Side-chain changes in a nanobody designed against a folate-pathway diphosphokinase

The site studied here mixes small nonpolar patches with charged side chains, across helices, strands and loops. A binder must cover greasy surface without stranding a charge or crowding its own loops. The target was 2-amino-4-hydroxy-6-hydroxymethyldihydropteridine diphosphokinase from Eubacteriales, and the binder was a nanobody (VHH). All structures and binding effects were computed, and none was measured.

Target sequence: MRAYLGLGSNLGDRAYYLEEAISALMSPTIKIVNTSRIYETEPWGVMDQPLYWNQVIEVETTLEPVDLLHACQEIELRLGRERKLHWGPRTIDIDLLLYDNRVSESEELTLPHPYLEDRAFVLAPLREISPKLVLPSGRSITDVSGEGKVHPLI

Starting nanobody: QVQLVESGGGLVQAGGSLRLSCTASGYISRAGFNAWYRQAPGKERELVAAIGIGGITEYADSVKGRFTISRDNTKNTVSLQMDSLKPEDTAVYYCNADFYDRETRRPEEFWGQGTQVTVSS

In silico complex, binder last:
């Protein structure tokens, strides 16, 4: 099954946390297919926080959607736990954006991610790695811009 | 360039033990995971065991409790201890490494050439 994960970091060594998350996700059941560039995103309404760095990865997985979600959550805890004594709460976020063409509105997991079509920081990197993607809504990824300002990092 | 070299295969009687070793030559600073796969004649290659970041292990159901994967980062070595061997464990065993290259932003996968394990009854 094909899935897309959104990665975000706005604290500490952001590149390190994005790379560690990707490496920790790799397993026989989660294979990295593609990774976007890192995009820099202005924080919403708050000027004294570091800018978010966002990345989307495409994976091939044999895990069911809930099990993939739990794997992501364990990695968030591990990477956050490694750093929480020094700096604070949010070193890495890992969001399950899409799982094949599945739609779910369960209490535990919503697919597609609730704000997928509303956020440029997800849509821009997703469009980079899958420009022909048709979203479960039936819209092409090229027809959905989302809100927010993002730029790829060099 | 990473090259993986397996050793420790051979012929053993049922109920016996073998220890496979896989040593990386060249650059290997961080692997996403290391694994052992096996392939018997006429069958597809199958996962035997994997060890990931933080030492988290995974095993095929058919080998749980009998096989143990371990990694020694100071020696660039991944090992598979195989106890209570059965004739159905007979296969070519392959070492695998899959890591994320930060410069290319792509996974890179490496395979050894394989080592034969034969378990006689």
């Amino acid at each position: 099954m094909r899935a897309y994960l959104g990665l975000g970091s706005n604290l500490g060594d952001r590149a390190y946390y994005l790379e560690e998350a990707i490496s920790a996700l790799m397993s026989p059941t989660i294979k990295i297919v593609n990774t976007s560039r890192i995009y820099e995103t202005e924080p919403w309404g708050v000027m004294d926080q570091p800018l978010y760095w966002n990345q989307v990865i495409e994976v091939e997985t044999t895990l069911e959607p809930v099990d993939l979600l739990h794997a992501c959550q364990e990695i968030e805890l591990r990477l956050g736990r490694e750093r929480k004594l020094h700096w604070g709460p949010r070193t890495i976020d890992i969001d399950l954006l899409l799982y094949d063409n599945r739609v779910s509105e369960s209490e535990e997991l919503t697919l597609p991610h609730p704000y997928l079509e509303d956020r440029a920081f997800v849509l821009a990197p997703l469009r980079e790695i899958s420009p022909k993607l048709v979203l479960p809504s039936g819209r092409s990824i090229t027809d959905v811009s989302g809100e927010g300002k993002v730029h790829p990092l060099i | 360039q990473v090259q993986l070299v397996e050793s420790g295969g051979g012929l053993v009687q049922a109920g016996g033990s073998l220890r496979l070793s896989c040593t990386a030559s060249g650059y290997i600073s961080r692997a996403g995971f290391n694994a052992w796969y096996r392939q018997a004649p006429g069958k597809e290659r199958e996962l035997v065991a994997a060890i990931g970041i933080g030492g988290i292990t995974e095993y095929a159901d058919s080998v749980k409790g009998r096989f143990t994967i371990s990694r020694d980062n100071t020696k660039n070595t991944v090992s598979l201890q195989m106890d209570s061997l059965k004739p159905e464990d007979t296969a070519v065993y392959y070492c695998n490494a899959d890591f994320y290259d930060r410069e290319t932003r792509r996974p890179e996968e490496f395979w050894g050439q394989g080592t034969q394990v034969t378990v006689s009854s």

Residues are numbered sequentially along each chain, not by an antibody scheme. In the starting model, the binder's F33, L47 and A50 gathered around the target's M26–P28 loop, and its I53 lay on target S23 and A24. CDR3 reached target I22, I32, T35 and R37. Salt bridges joined binder R30 to target E20, binder R102 to target E19, and binder D98 and E109 to target K31. Each step made changes to the best design so far and was compared with it.

The first step, D98N/R102K/R105I in CDR3, came out behind in the prediction. N98 only grazed target M26, K102 touched target E19 without pairing with it, and I105 rested on target T35 without the old backbone hydrogen bond. The salt bridges to target K31 also vanished. Lost polar pairing may have been the cost, but no single change could be blamed.

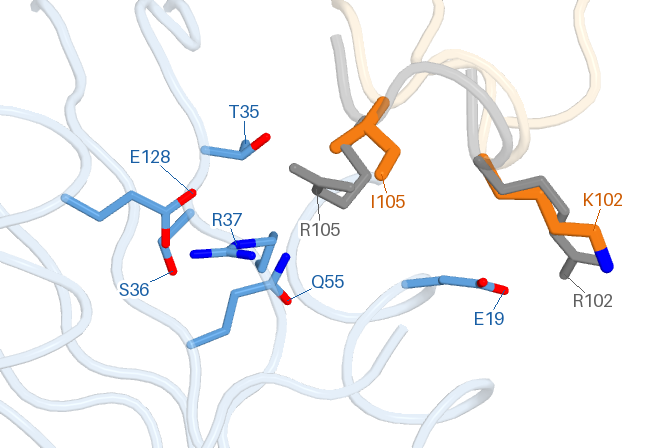
R105I and R102K near target E19, T35, S36 and R37, with old side chains in gray, new ones in orange and target residues in blue. Throughout, dashed lines are the polar contacts of just the one model drawn; the text counts only contacts that most of the models share.

G54L in CDR2 came out ahead in the prediction and became the best design so far. Glycine had made no steady contact. Leucine settled against target A24, I75, R78 and L79, its backbone hydrogen-bonded to R78, and binder I56 also reached R78. The gain probably came from covering a nonpolar patch formed by these helical residues, including the hydrocarbon stem of the arginine.

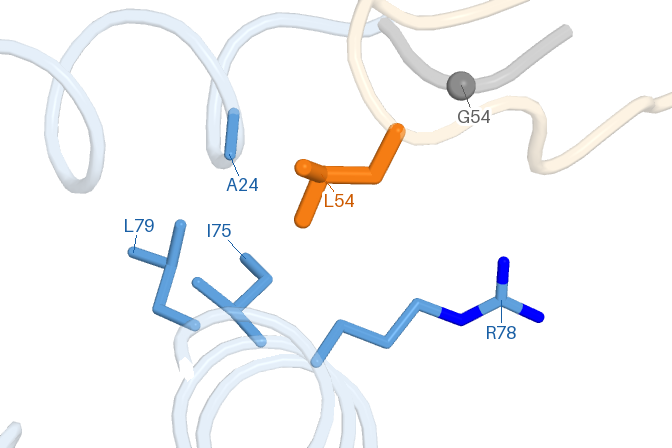
G54L with target A24, I75, R78 and L79.

A31H in CDR1 finished level in the prediction and was not kept. Alanine had no stable partner and histidine merely brushed target S23, so the ring added little to the interface.

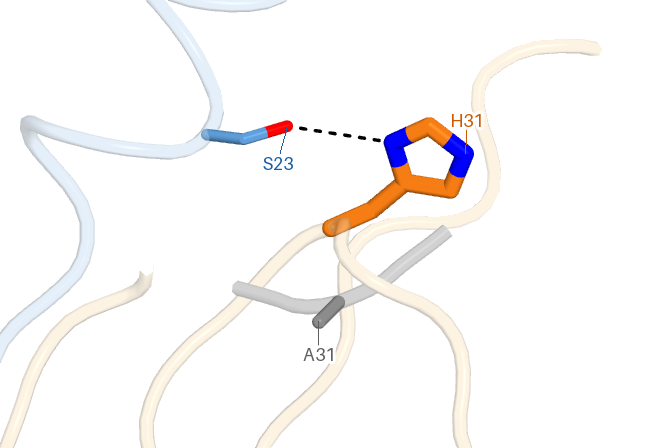
A31H with target S23.

With G32L, also in CDR1, the design came out far behind in the prediction. Glycine had only skimmed target S23 and M26, and leucine pressed against both. However, binder D98 lost target M26, and binder Y100 lost its contact with target I22 and its hydrogen bond to T35. The added bulk apparently displaced CDR3.

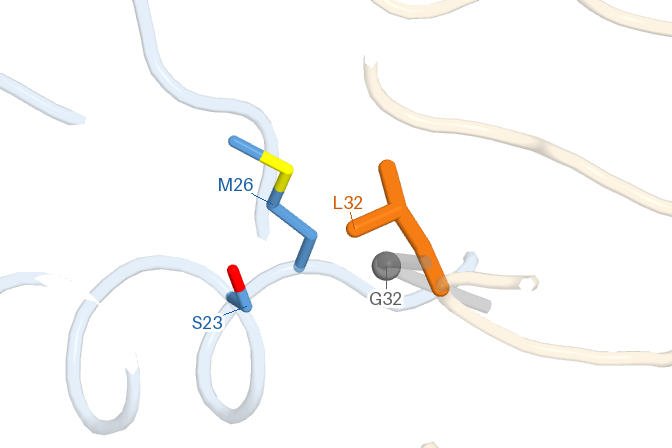
G32L with target S23 and M26.

L54E came out behind in the prediction. Of leucine's target partners, glutamate retained only R78, and it brought a negative charge close to target E20 and E82. Lost nonpolar cover and charge repulsion probably both contributed.

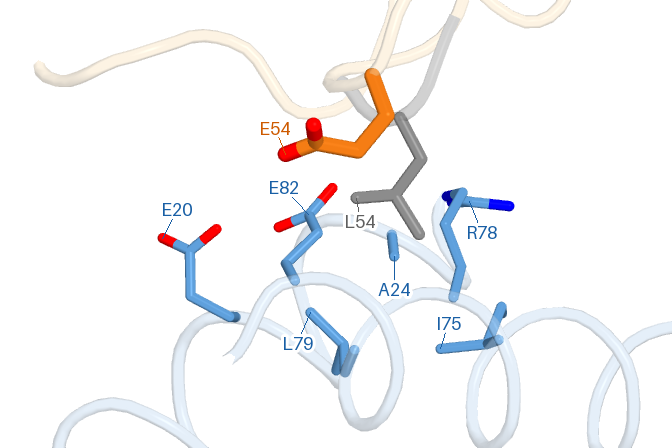
L54E with target E20, A24, I75, R78, L79 and E82.

The prediction put G32F far behind. Like leucine, phenylalanine leaned on target S23 and M26 where glycine had hardly reached, and binder Y100 lost both its hydrogen bond and its packing with target T35. Aliphatic and aromatic bulk had thus fared alike, suggesting that the binder had little room here.

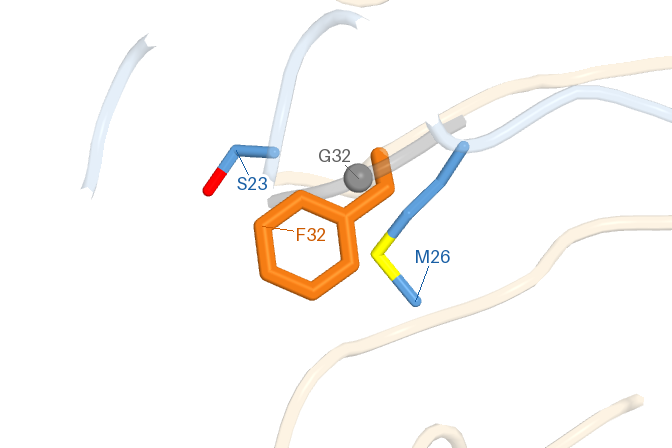
G32F with target S23 and M26.

The next step, F33L/I53L/D98L, spanned all three CDRs and came out level in the prediction, so it was not carried forward. L33 still covered target M26, S27 and P28, L53 still lay on target S23 and A24, and binder E58 gained contact with P28. L98 gave up the salt bridge to target K31 and scarcely reached M26. The changes may have been individually neutral or may have offset one another.

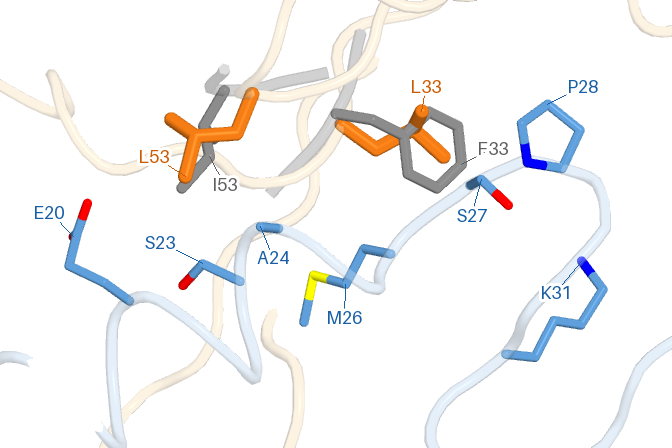
F33L and I53L with target E20, S23, A24, M26, S27, P28 and K31.

A50S in CDR2 left the prediction about the same and was set aside. Both small side chains sat against target P28, and the added hydroxyl found no hydrogen-bond partner on the target.

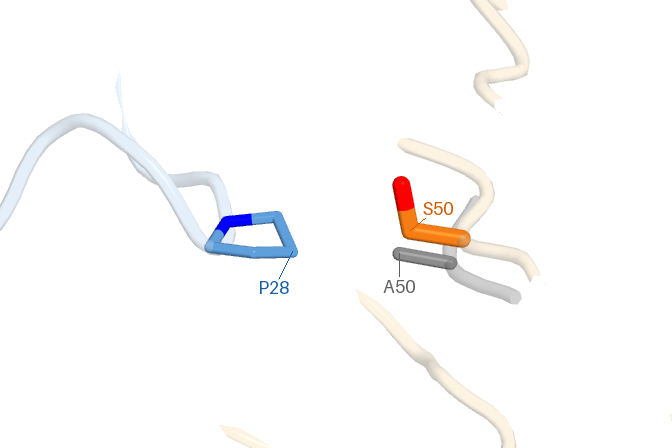
A50S with target P28.

R105D likewise came out neither ahead nor behind in the prediction and was dropped. In the best design so far, arginine hydrogen-bonded with target T35, lay along S36 and R37, and formed a salt bridge with E128. Aspartate made only a hydrogen bond to T35, while binder Y100 replaced P107 against target I32. Tolerance of a charge reversal suggested that the salt bridge contributed little.

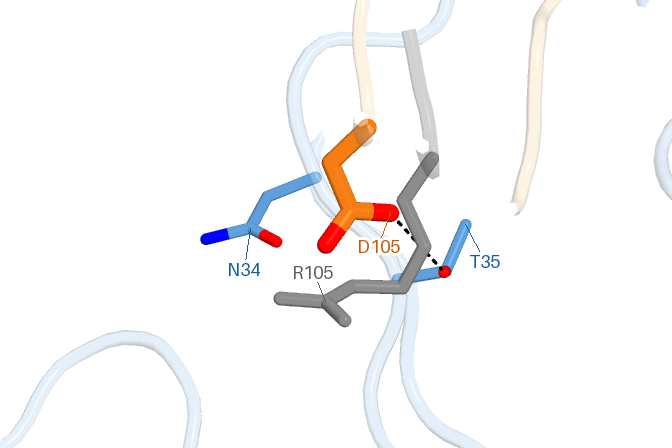
R105D with target N34 and T35, the old binder laid onto the new pose.

P107W in CDR3 came out behind in the prediction. Proline had rested on target I32, whereas tryptophan lay against S23 and M26. Binder E58 gained a hydrogen bond to target T29, but binder Y100 lost contact with target I22 and T35. As at binder position 32, a large side chain seemed to intrude at the tyrosine's expense.

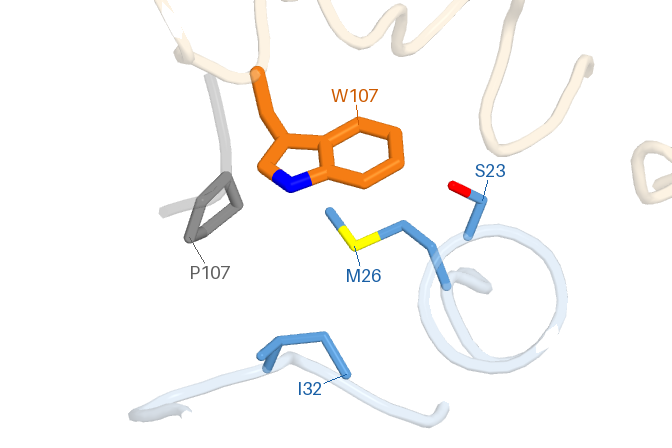
P107W with target S23, M26 and I32.

For L54Q, the prediction placed the design behind. Glutamine touched and hydrogen-bonded to target R78 but gave up leucine's contacts with A24, I75 and L79. Since glutamine is neutral, lost nonpolar packing appeared sufficient to hurt even without repulsion.

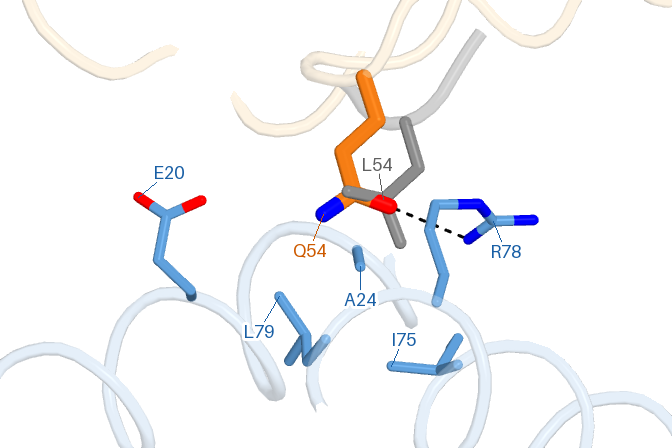
L54Q with target E20, A24, I75, R78 and L79.

L54K came out far behind in the prediction. Lysine abandoned all of leucine's partners for a salt bridge with target E20, and binder F33 picked up target K31. An exposed ion pair competes with water, and this one probably could not repay leaving the patch uncovered.

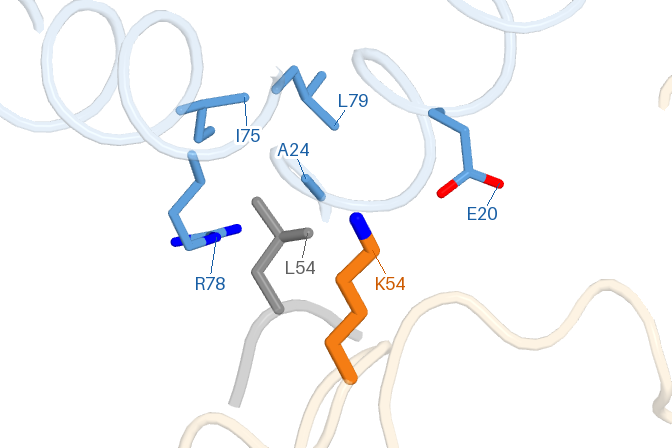
L54K with target E20, A24, I75, R78 and L79.

F33P in CDR1 ended about even in the prediction and was not retained. Proline kept target M26 but lost S27 and P28, which suggested that the aromatic ring was dispensable.

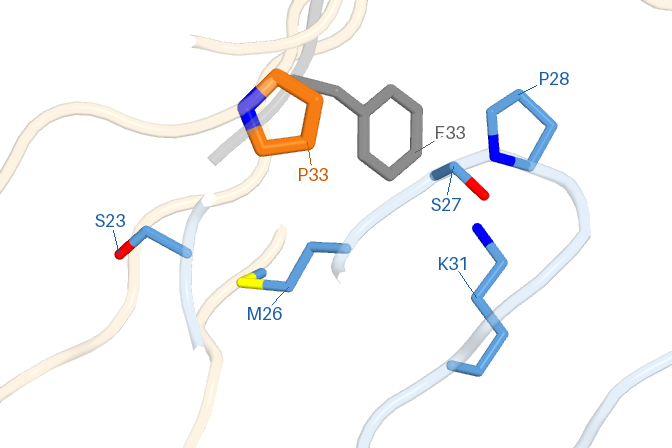
F33P with target S23, M26, S27, P28 and K31.

F33L, now made alone, came out ahead in the prediction and became the best design so far. Leucine touched the same target residues as phenylalanine, M26, S27 and P28. Binder E58 gained target P28, while binder L54 lost target L79. These contacts did not clearly explain the gain. The result did imply that I53L, D98L or the two together had masked a benefit earlier.

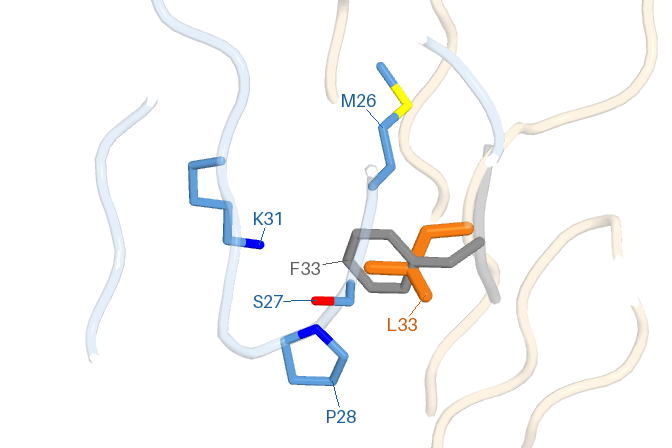
F33L with target M26, S27, P28 and K31.

R30E/A50L, in CDR1 and CDR2, came out far behind in the prediction, and the model could no longer place the binder reliably. R30 had paired with target E20, and A50 had sat against target P28. Charge repulsion at the first position and crowding at the second were both plausible, but could not be separated.

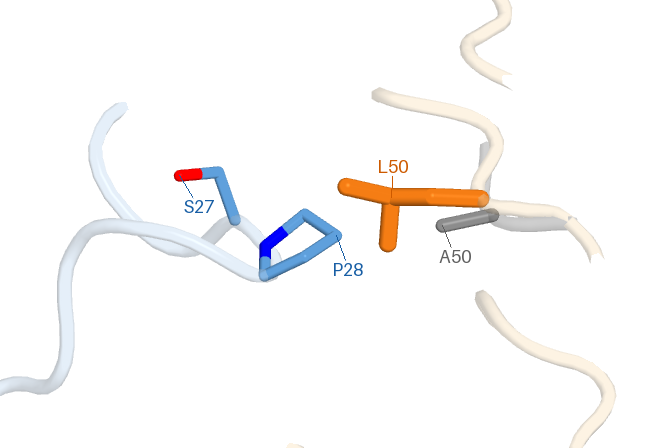
A50L with target S27 and P28, the variant laid onto the earlier design's pose.

I53L/E58H/P107V, in CDR2 and CDR3, came out ahead in the prediction, and all three changes were carried forward. L53 stayed on target S23 and A24, and H58 stayed on target P28. V107 kept target I32 and added M26, although binder I56 lost target R78. A compact nonpolar residue at 107 and the removal of a charge beside P28 might each have helped, but neither was tested alone.

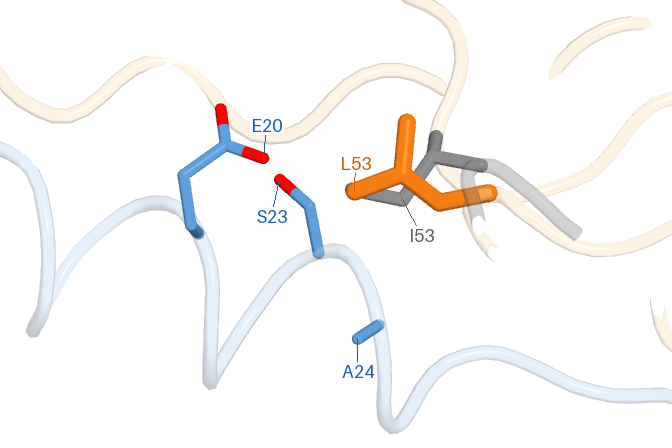
I53L with target E20, S23 and A24.

With G52Q/R102A, in CDR2 and CDR3, the design came out ahead in the prediction, and both changes were kept. Where glycine had no steady contact, Q52 hydrogen-bonded to the backbone of target A24 and M26 and lay against S27. A102 still touched target E19 but lost arginine's salt bridge to it and its contact with A15. Binder R30 now paired with E19, L53 reached target E20, and L54 regained target L79, while binder Y100 and the R105 backbone lost hydrogen bonds to target T35. Glutamine's amide is well suited to exposed backbone at a helix end, though the gain could be assigned only to the pair.

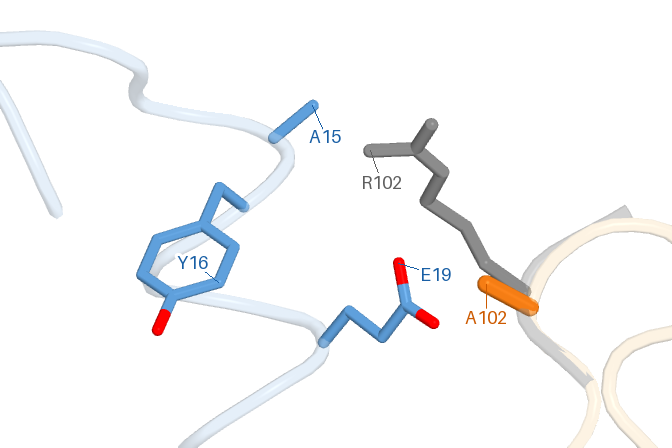
R102A with target A15, Y16 and E19.

This design was the best overall, carrying F33L/G52Q/I53L/G54L/E58H/R102A/P107V. It came out far ahead of the starting nanobody in the prediction, with a confidently modelled interface.

Final nanobody: QVQLVESGGGLVQAGGSLRLSCTASGYISRAGLNAWYRQAPGKERELVAAIQLLGITHYADSVKGRFTISRDNTKNTVSLQMDSLKPEDTAVYYCNADFYDAETRRVEEFWGQGTQVTVSS

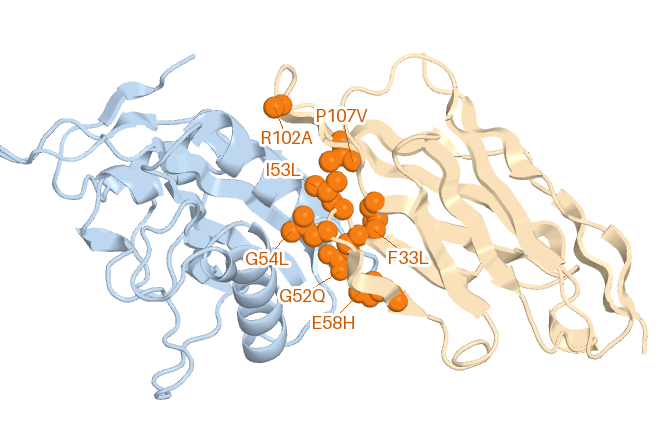
The whole final complex, with the target in pale blue, the binder in pale orange and side chains that differ from the start as orange spheres.

The predictions most clearly favored a nonpolar side chain at binder position 54, where leucine covered target A24, I75, R78 and L79 and outperformed glycine, glutamate, glutamine and lysine. Around the target's M26–P28 loop, they favored leucine at 33 and accepted a small residue at 50. Binder Y100 spanned target E19, I22, S23, M26 and T35, and seemed to need the room left by glycine at 32 and a compact residue at 107. Q52 against the target backbone, L53, H58, A102 and V107 were favored only as parts of combinations. R30 remained paired with the target's acidic helix, whereas the binder's salt bridges from 102 and 105 appeared dispensable. The predictions argued against bulk at 32 or 107, polar or charged side chains at 54, and the combinations R30E/A50L and D98N/R102K/R105I.